The target is Cupin: MKQVYKASEYDYLNVLEGIKRKTLVFGSNSLMTEFRLEKGKNLPLHRHSNEQTGYLISGHIILNIDGQNFEMHAGDSWCIPGDTEHGAEIIENSIAIEVFCPVREDYLLGRSL

The starting nanobody, numbered sequentially along its chain: QVQLVESGGGLVQAGGSLRLSCAASGLTDNYGYMAWFRRAPGKEREFVAAIFPFLGGTYYADSVKGRFTISRDHAKNTVSLQMNSLRPEDTAVYYCAAEGNWGFFGYEDERSYKYWGQGTRVTVSA

Structure prediction before any mutation:
């Protein structure tokens, strides 16, 4: 299994208008992604079985978890349990790291396996 | 053009079994999940099962886990749903779906799937 991923090996995918995703690295149990989030866009409410932890590298978002809104700024982190409805409003251009457990196999699409 | 065609629906008594098939044409190797969804009378369409074509991972709604088995025939580009121990609440139109866009929402969300079949009806009598 590949252990190290360099920033130049993969490019971002446009997954929604103004929302880019890059799968950074994964193992047997977890998958780490980077999201680039354009000011004024929204991450629609959705859910999935994977637990999701995140960290805001820069920017400002309003994170909705199970109907409750949280103001998130650079340095803040979150945990969204599996099967919990969530979304976000992007207040400023933002960069976030998110880790999924177990691996989101759909986030492996468009990459050599 | 991608086409998905379901078959195998019909009338069956409770406790019985049916096998649904979905023939896919026009898909390329880079599509993600293939899945089954169903719509019961008067209800919204709901997730049933999904299979990831490259890694073979299988996923099930809690209501069908242990009774239904999704499988893929690698040679024929078909996906099947073996439905055992059927119950009246399994009565629905069953739809085959294939992911054709870059993923965001996940396998349980209809918004992940670009391609849909026309559906096959399953009726489970008491």

All structures and all gains or losses in binding described here are computed predictions, and none has been checked by measurement.

Q: What happens when the starting design takes F54R/R111K, in CDR2 and CDR3?

A: It ranks far lower, and the start is kept. The binder's Phe54 only grazes target Leu109, while its Arg111 hydrogen-bonds to the backbone of target Leu45. The new design cannot be placed reliably on the target, and the loss cannot be assigned to either replacement alone.

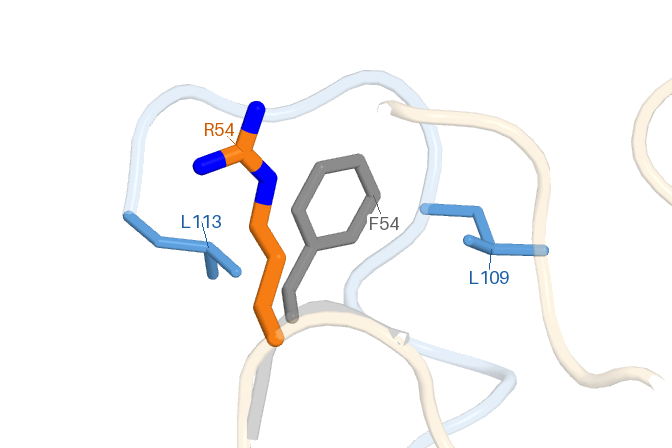
F54R laid onto the earlier pose, with the old side chain gray, the new one orange, and target Leu109 and Leu113 blue. These views use one predicted model apiece and draw its polar contacts as dashes; a bond that most other predictions lack is treated as absent in the text.

Q: How does G103W in CDR3 compare with the start?

A: It underperforms badly in silico. The binder's Gly103 hydrogen-bonds through its backbone to target Arg21, and with tryptophan no dependable binding arrangement emerges. The loop probably lies too close to the target here to admit a bulky ring.

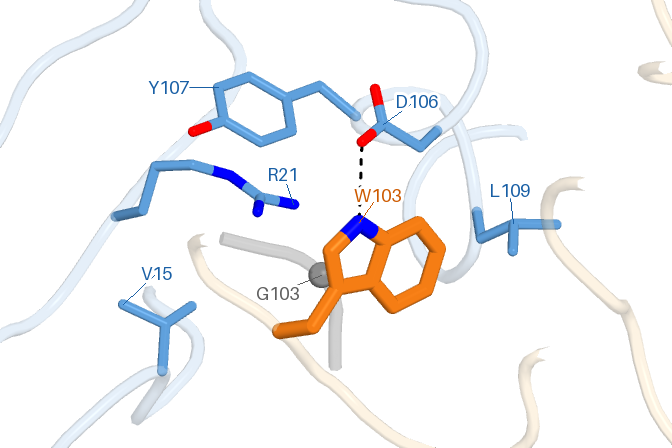
G103W among target Val15, Arg21, Asp106, Tyr107 and Leu109.

Q: What about F105E, two residues along?

A: This design is predicted to bind far more weakly than the start. The binder's Phe105 rests against target Leu16, Pro44 and His46, whereas the glutamate design has no trustworthy placement. A carboxylate is costly to strip of water and likely suits this largely nonpolar patch poorly.

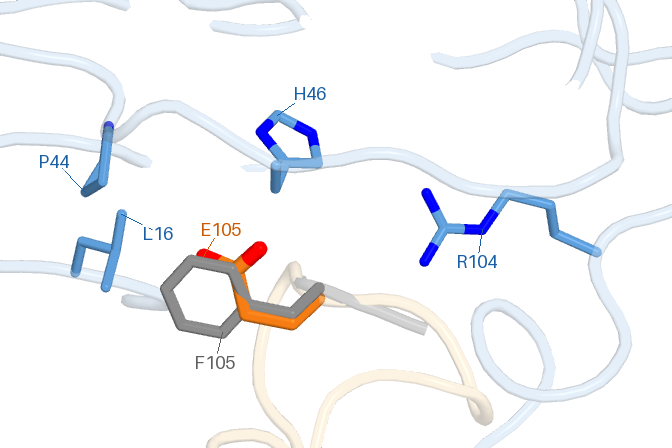
F105E laid onto the earlier pose, with target Leu16, Pro44, His46 and Arg104.

Q: Where does W102D, in the same loop, rank?

A: Higher than the start, so it becomes the best design so far. Tryptophan lies against target Leu13, while aspartate meets target Leu109 and hydrogen-bonds through its backbone to target Arg21. The binder's Tyr33 also gains contact with Leu109, and its Glu108 bonds to the backbone of target Ser49. A small acidic residue plausibly suits the neighborhood of a positive arginine.

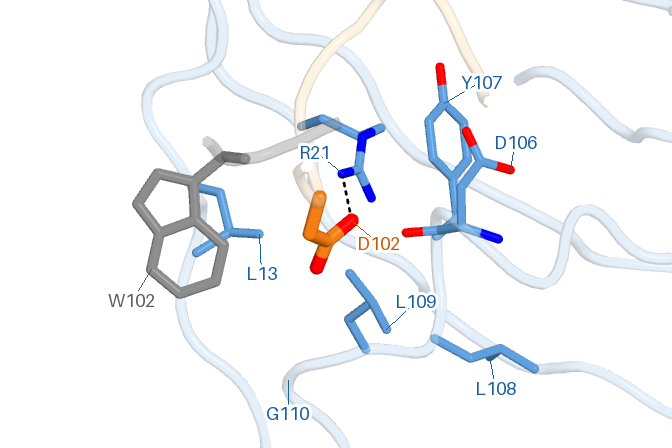
W102D with target residues including Leu13, Arg21 and Leu109.

Q: With Asp102 in place, what does F52L/D102T do?

A: The pair ranks worse and is dropped. In CDR2, Phe52 spans target Glu105, Asp106 and Leu109, but leucine reaches only Glu105. Thr102 gives up the contacts with target Arg21 and Leu109 and merely brushes Val15. Either loss could account for the result.

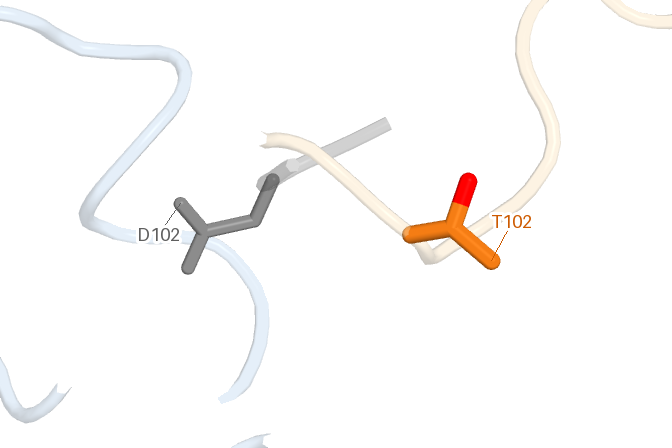
D102T, with the old binder laid onto the new pose and no target residue near enough to draw.

Q: What is the effect of Y31F, which removes a hydroxyl from CDR1?

A: It is predicted to be helpful and is carried forward with W102D. Tyr31 scarcely reaches target Leu109, and phenylalanine makes no lasting contact. Elsewhere, the binder's Asp102 gains a hydrogen bond to the backbone of target Gly110 and loses its backbone bond to Arg21, while binder Phe52 leaves Leu109. The benefit may be indirect, as these contacts offer no clear explanation.

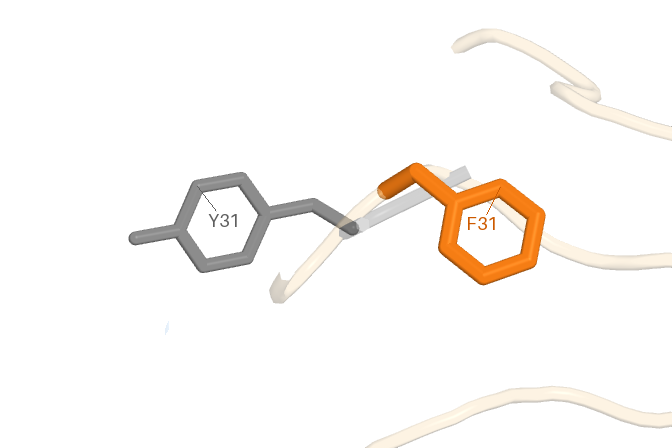
Y31F, with no target residue close enough to be shown.

Q: How does the design respond to two CDR3 tyrosines, E108Y/R111Y?

A: It ranks far below the best design so far. The binder's Glu108 sits against target His48 and Ser49, hydrogen-bonding to the serine's side chain and backbone despite the nearby negative Asp83. Its Arg111 bonds to the backbone of target Leu45. With the tyrosines the pose is uncertain, perhaps because stiff rings cannot reproduce these polar links.

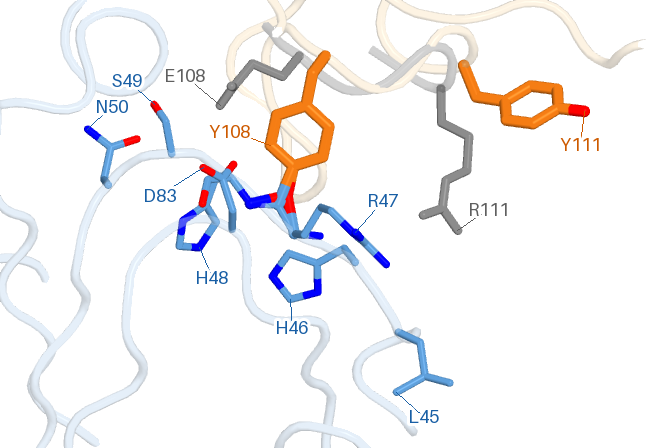
E108Y/R111Y with target Leu45 through Asn50 and Asp83.

Q: And if the replacement is D102L?

A: Predicted binding is much weaker. In the best design so far, Asp102 forms a salt bridge with target Arg21, contacts target Tyr107 and Leu109, and bonds to the backbone of Gly110. Leucine trades all this for contact with target Leu13. The two side chains are similar in size, which suggests that charge and polarity matter here.

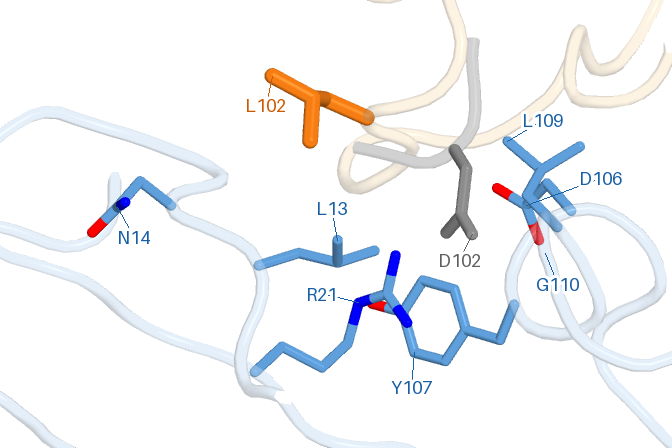
D102L with target residues including Leu13, Arg21, Tyr107, Leu109 and Gly110.

Q: What does R111K do on its own?

A: It ranks lower, so arginine stays. The hydrogen bond to the backbone of target Leu45 disappears, and lysine finds no stable partner. The binder's Phe105 also loses target Leu16, although its Phe104 gains Pro44. Positive charge alone seems insufficient at this position.

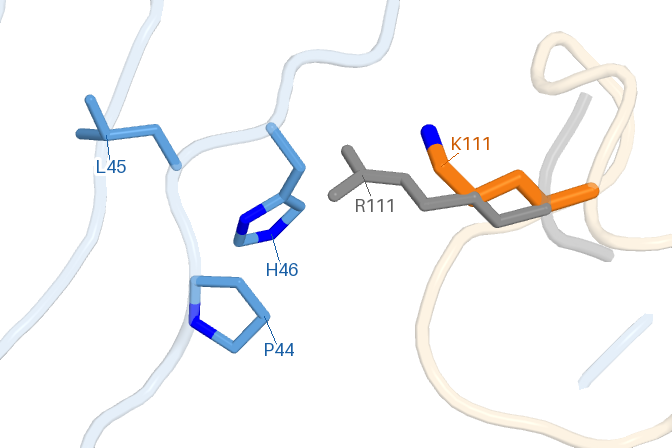
R111K beside target Pro44, Leu45 and His46.

Q: How does Y59T/D102F, spanning CDR2 and CDR3, fare?

A: It underperforms the best design so far by a wide margin in silico. The binder's Tyr59 leans on target Glu105 and hydrogen-bonds to it, and the shorter threonine does neither. Phe102 keeps contact with target Leu109 but lacks the salt bridge to Arg21, and binder Glu108 lets go of target His48 and Ser49. Lost polar contacts are a likely cause, though each replacement's share is unknown.

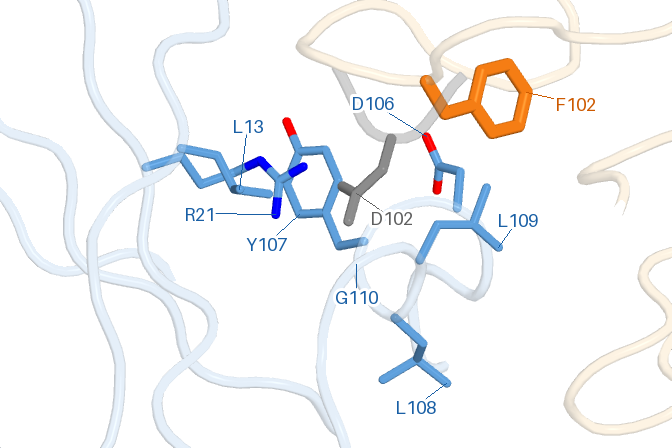
D102F with target residues including Arg21, Leu109 and Gly110.

Q: What follows from F54K/G57S, both in CDR2?

A: The design ranks better, and both replacements join W102D and Y31F. Phe54 only skims target Ser112, whereas lysine lies against target Leu109, presumably using its hydrocarbon stem. Gly57 hardly meets target Glu105, whereas serine hydrogen-bonds to it. The binder's Tyr33 now bonds to Glu105 too, and its Phe52 regains Leu109. More donors around the carboxylate may help, but neither replacement is tested alone.

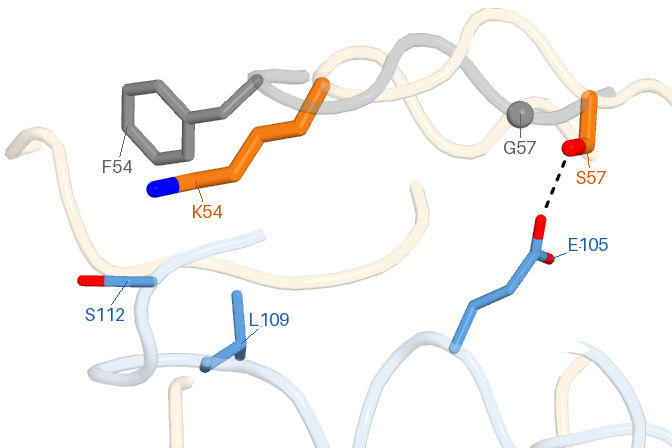
F54K/G57S with target Glu105, Leu109 and Ser112.

Q: On this new background, what does L55A do?

A: It is predicted to be harmful. In CDR2, Leu55 presses against target Glu105 and Leu113, while alanine retains only a faint touch on Glu105. A new hydrogen bond from binder Asn30 to the backbone of target Gly110 apparently does not repay the lost packing.

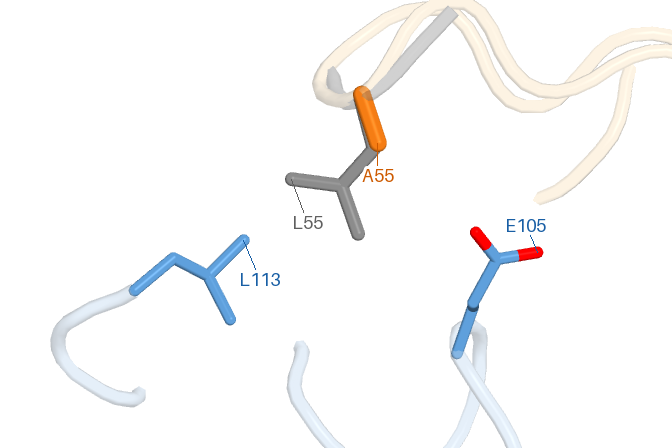
L55A with target Glu105 and Leu113.

Q: How does F52R, in the same loop, rank?

A: Far lower than the best design so far. Arginine hydrogen-bonds to the backbone of target Glu105 but gives up the ring's packing across Glu105, Asp106 and Leu109. The binder's Tyr33 also loses its bond to Glu105, and its Leu55 no longer packs there. Although this patch is acidic, it seems to need a flat nonpolar face at this spot more than an opposite charge.

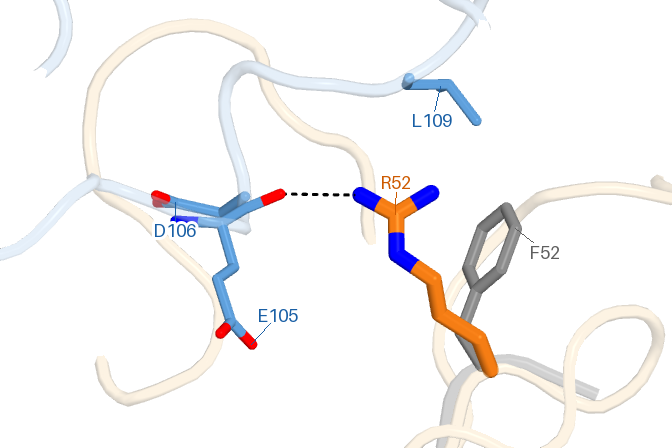
F52R, with the old binder laid onto the new pose, beside target Glu105, Asp106 and Leu109.

Q: What comes of F31W/Y107S, in CDR1 and CDR3?

A: The design ranks worse. The binder's Phe31 has only a glancing contact with target Leu109, as its Tyr107 does with target Ser49, and neither new residue engages the target consistently. Such small contact changes do not explain the outcome.

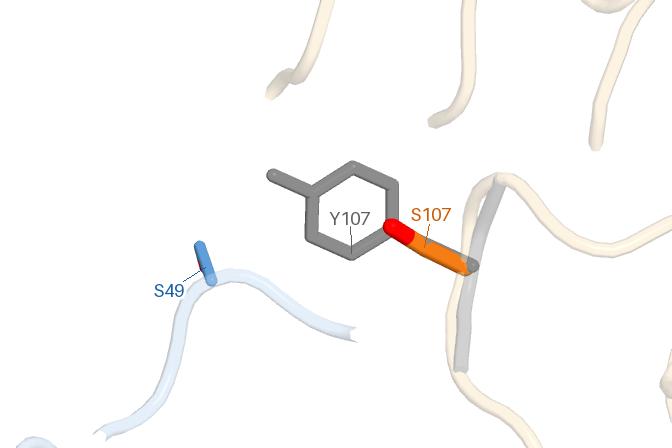
The binder's Y107S beside target Ser49.

Q: What if CDR3 takes F105V?

A: Binding is predicted to be far weaker. Phenylalanine covers target Leu16, Pro44 and His46, and valine keeps only His46. Together with the glutamate result, this suggests that the position needs both nonpolar character and the reach of a large side chain.

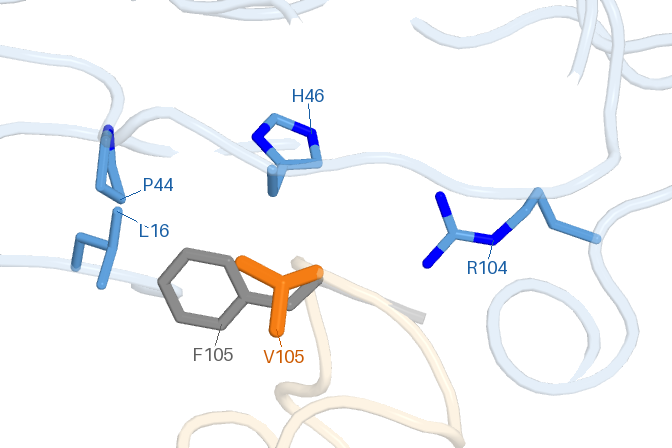
F105V with target Leu16, Pro44, His46 and Arg104.

Q: How does the charge reversal E99K in CDR3 turn out?

A: It underperforms in silico. The binder's Glu99 packs against target Asp106 even though both are negative. Lysine removes that repulsion but forms no salt bridge or other persistent contact. The lost packing, or a role for glutamate in shaping the loop, may outweigh the charge mismatch.

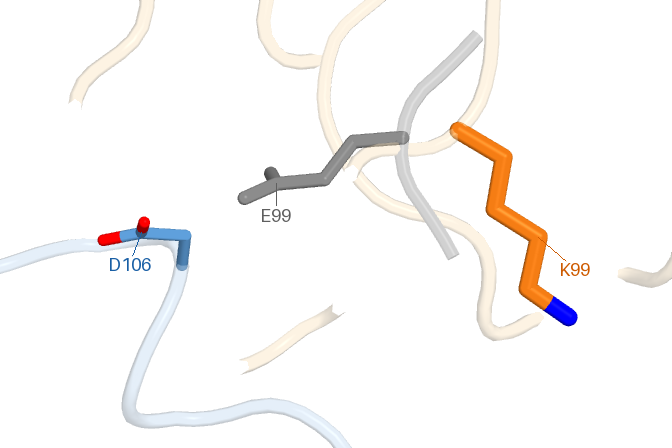
E99K beside target Asp106.

Q: What is predicted for G106P, further along CDR3?

A: It ranks much worse than the best design so far. The binder's Gly106 just brushes target Arg104, while proline settles against target His48. That added contact does not explain the loss. Proline restricts the backbone and may strain the loop next to the binder's Phe104 and Phe105.

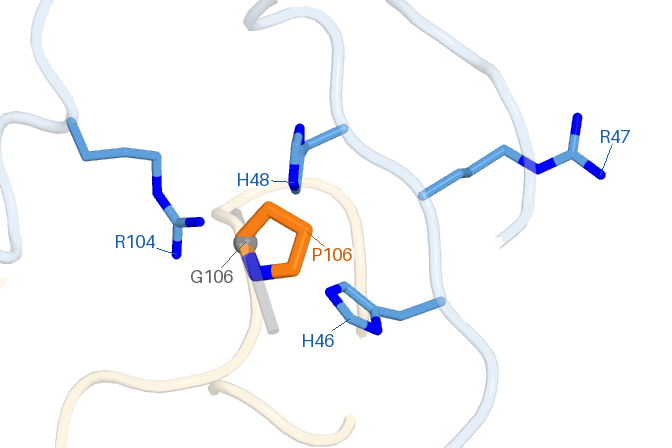
G106P with target His46, Arg47, His48 and Arg104.

Q: Where does Y33G in CDR1 leave the design?

A: It ranks lower. Tyrosine hydrogen-bonds to target Glu105 and rests on Asp106, and glycine has no side chain for either job. The binder's Lys54 and Leu55 pick up contacts with target Leu108, but its Phe52 loses Leu109 and its Glu99 stops packing against Asp106. The tyrosine may therefore also help seat its neighbors.

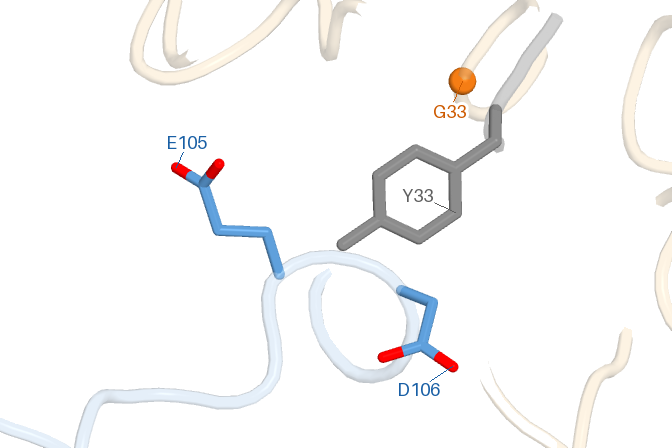
Y33G with target Glu105 and Asp106.

Q: How does R111K fare now that Lys54 and Ser57 are present?

A: It is predicted to bind more weakly and is not kept. This time lysine preserves arginine's hydrogen bond to the backbone of target Leu45, so the contacts do not account for the difference. Arginine's broad guanidinium group may hold that backbone more securely, which would fit its advantage on both backgrounds.

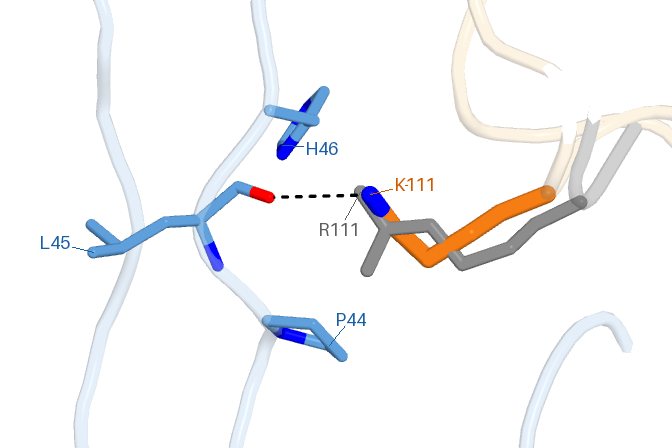
R111K with target Pro44, Leu45 and His46.

The best design overall carries Y31F/F54K/G57S/W102D, ranks far higher than the start, and has a confidently predicted interface: QVQLVESGGGLVQAGGSLRLSCAASGLTDNFGYMAWFRRAPGKEREFVAAIFPKLGSTYYADSVKGRFTISRDHAKNTVSLQMNSLRPEDTAVYYCAAEGNDGFFGYEDERSYKYWGQGTRVTVSA

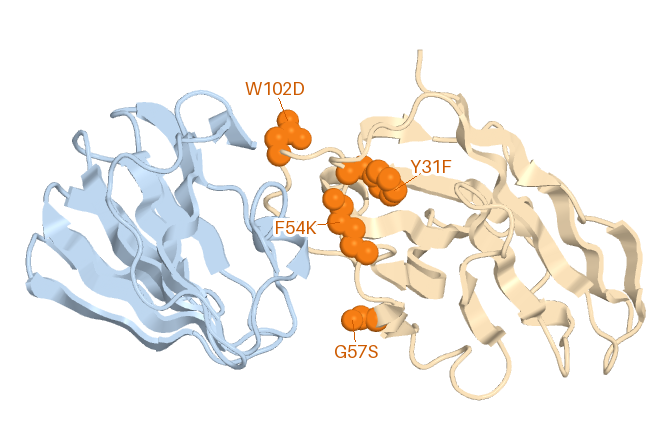
The final complex, with the target pale blue, the binder pale orange, and side chains that differ from the start as orange spheres.

The predictions favor a binder with an aromatic core in CDR3. Its Phe104, never replaced here, nestles among target Val15, Leu16, Phe35, Leu43 and His46 and makes backbone hydrogen bonds to target Arg104 and Tyr107, while its Phe105 covers target Leu16, Pro44 and His46. Glycines at binder positions 103 and 106 are favored on either side, as is arginine at 111 for the backbone of target Leu45. Aspartate is the best residue tried at 102, possibly because of target Arg21, although it is not among the final model's main contacts.

Around target Glu105 and Asp106, the predictions favor hydroxyl donors at binder positions 33, 57 and 59, with packing from the binder's Phe52 and Leu55. Its Lys54 and Ser57 are supported only as a pair, and Phe31 is preferred without a clear contact to explain it.

They disfavor bulk at binder position 103, proline at 106, hydrophobic residues at 102, and smaller side chains at 33, 55 or 105. They also caution against matching charges alone: positive residues at 52 and 99 rank lower despite the acidic target residues nearby, and both give up existing packing.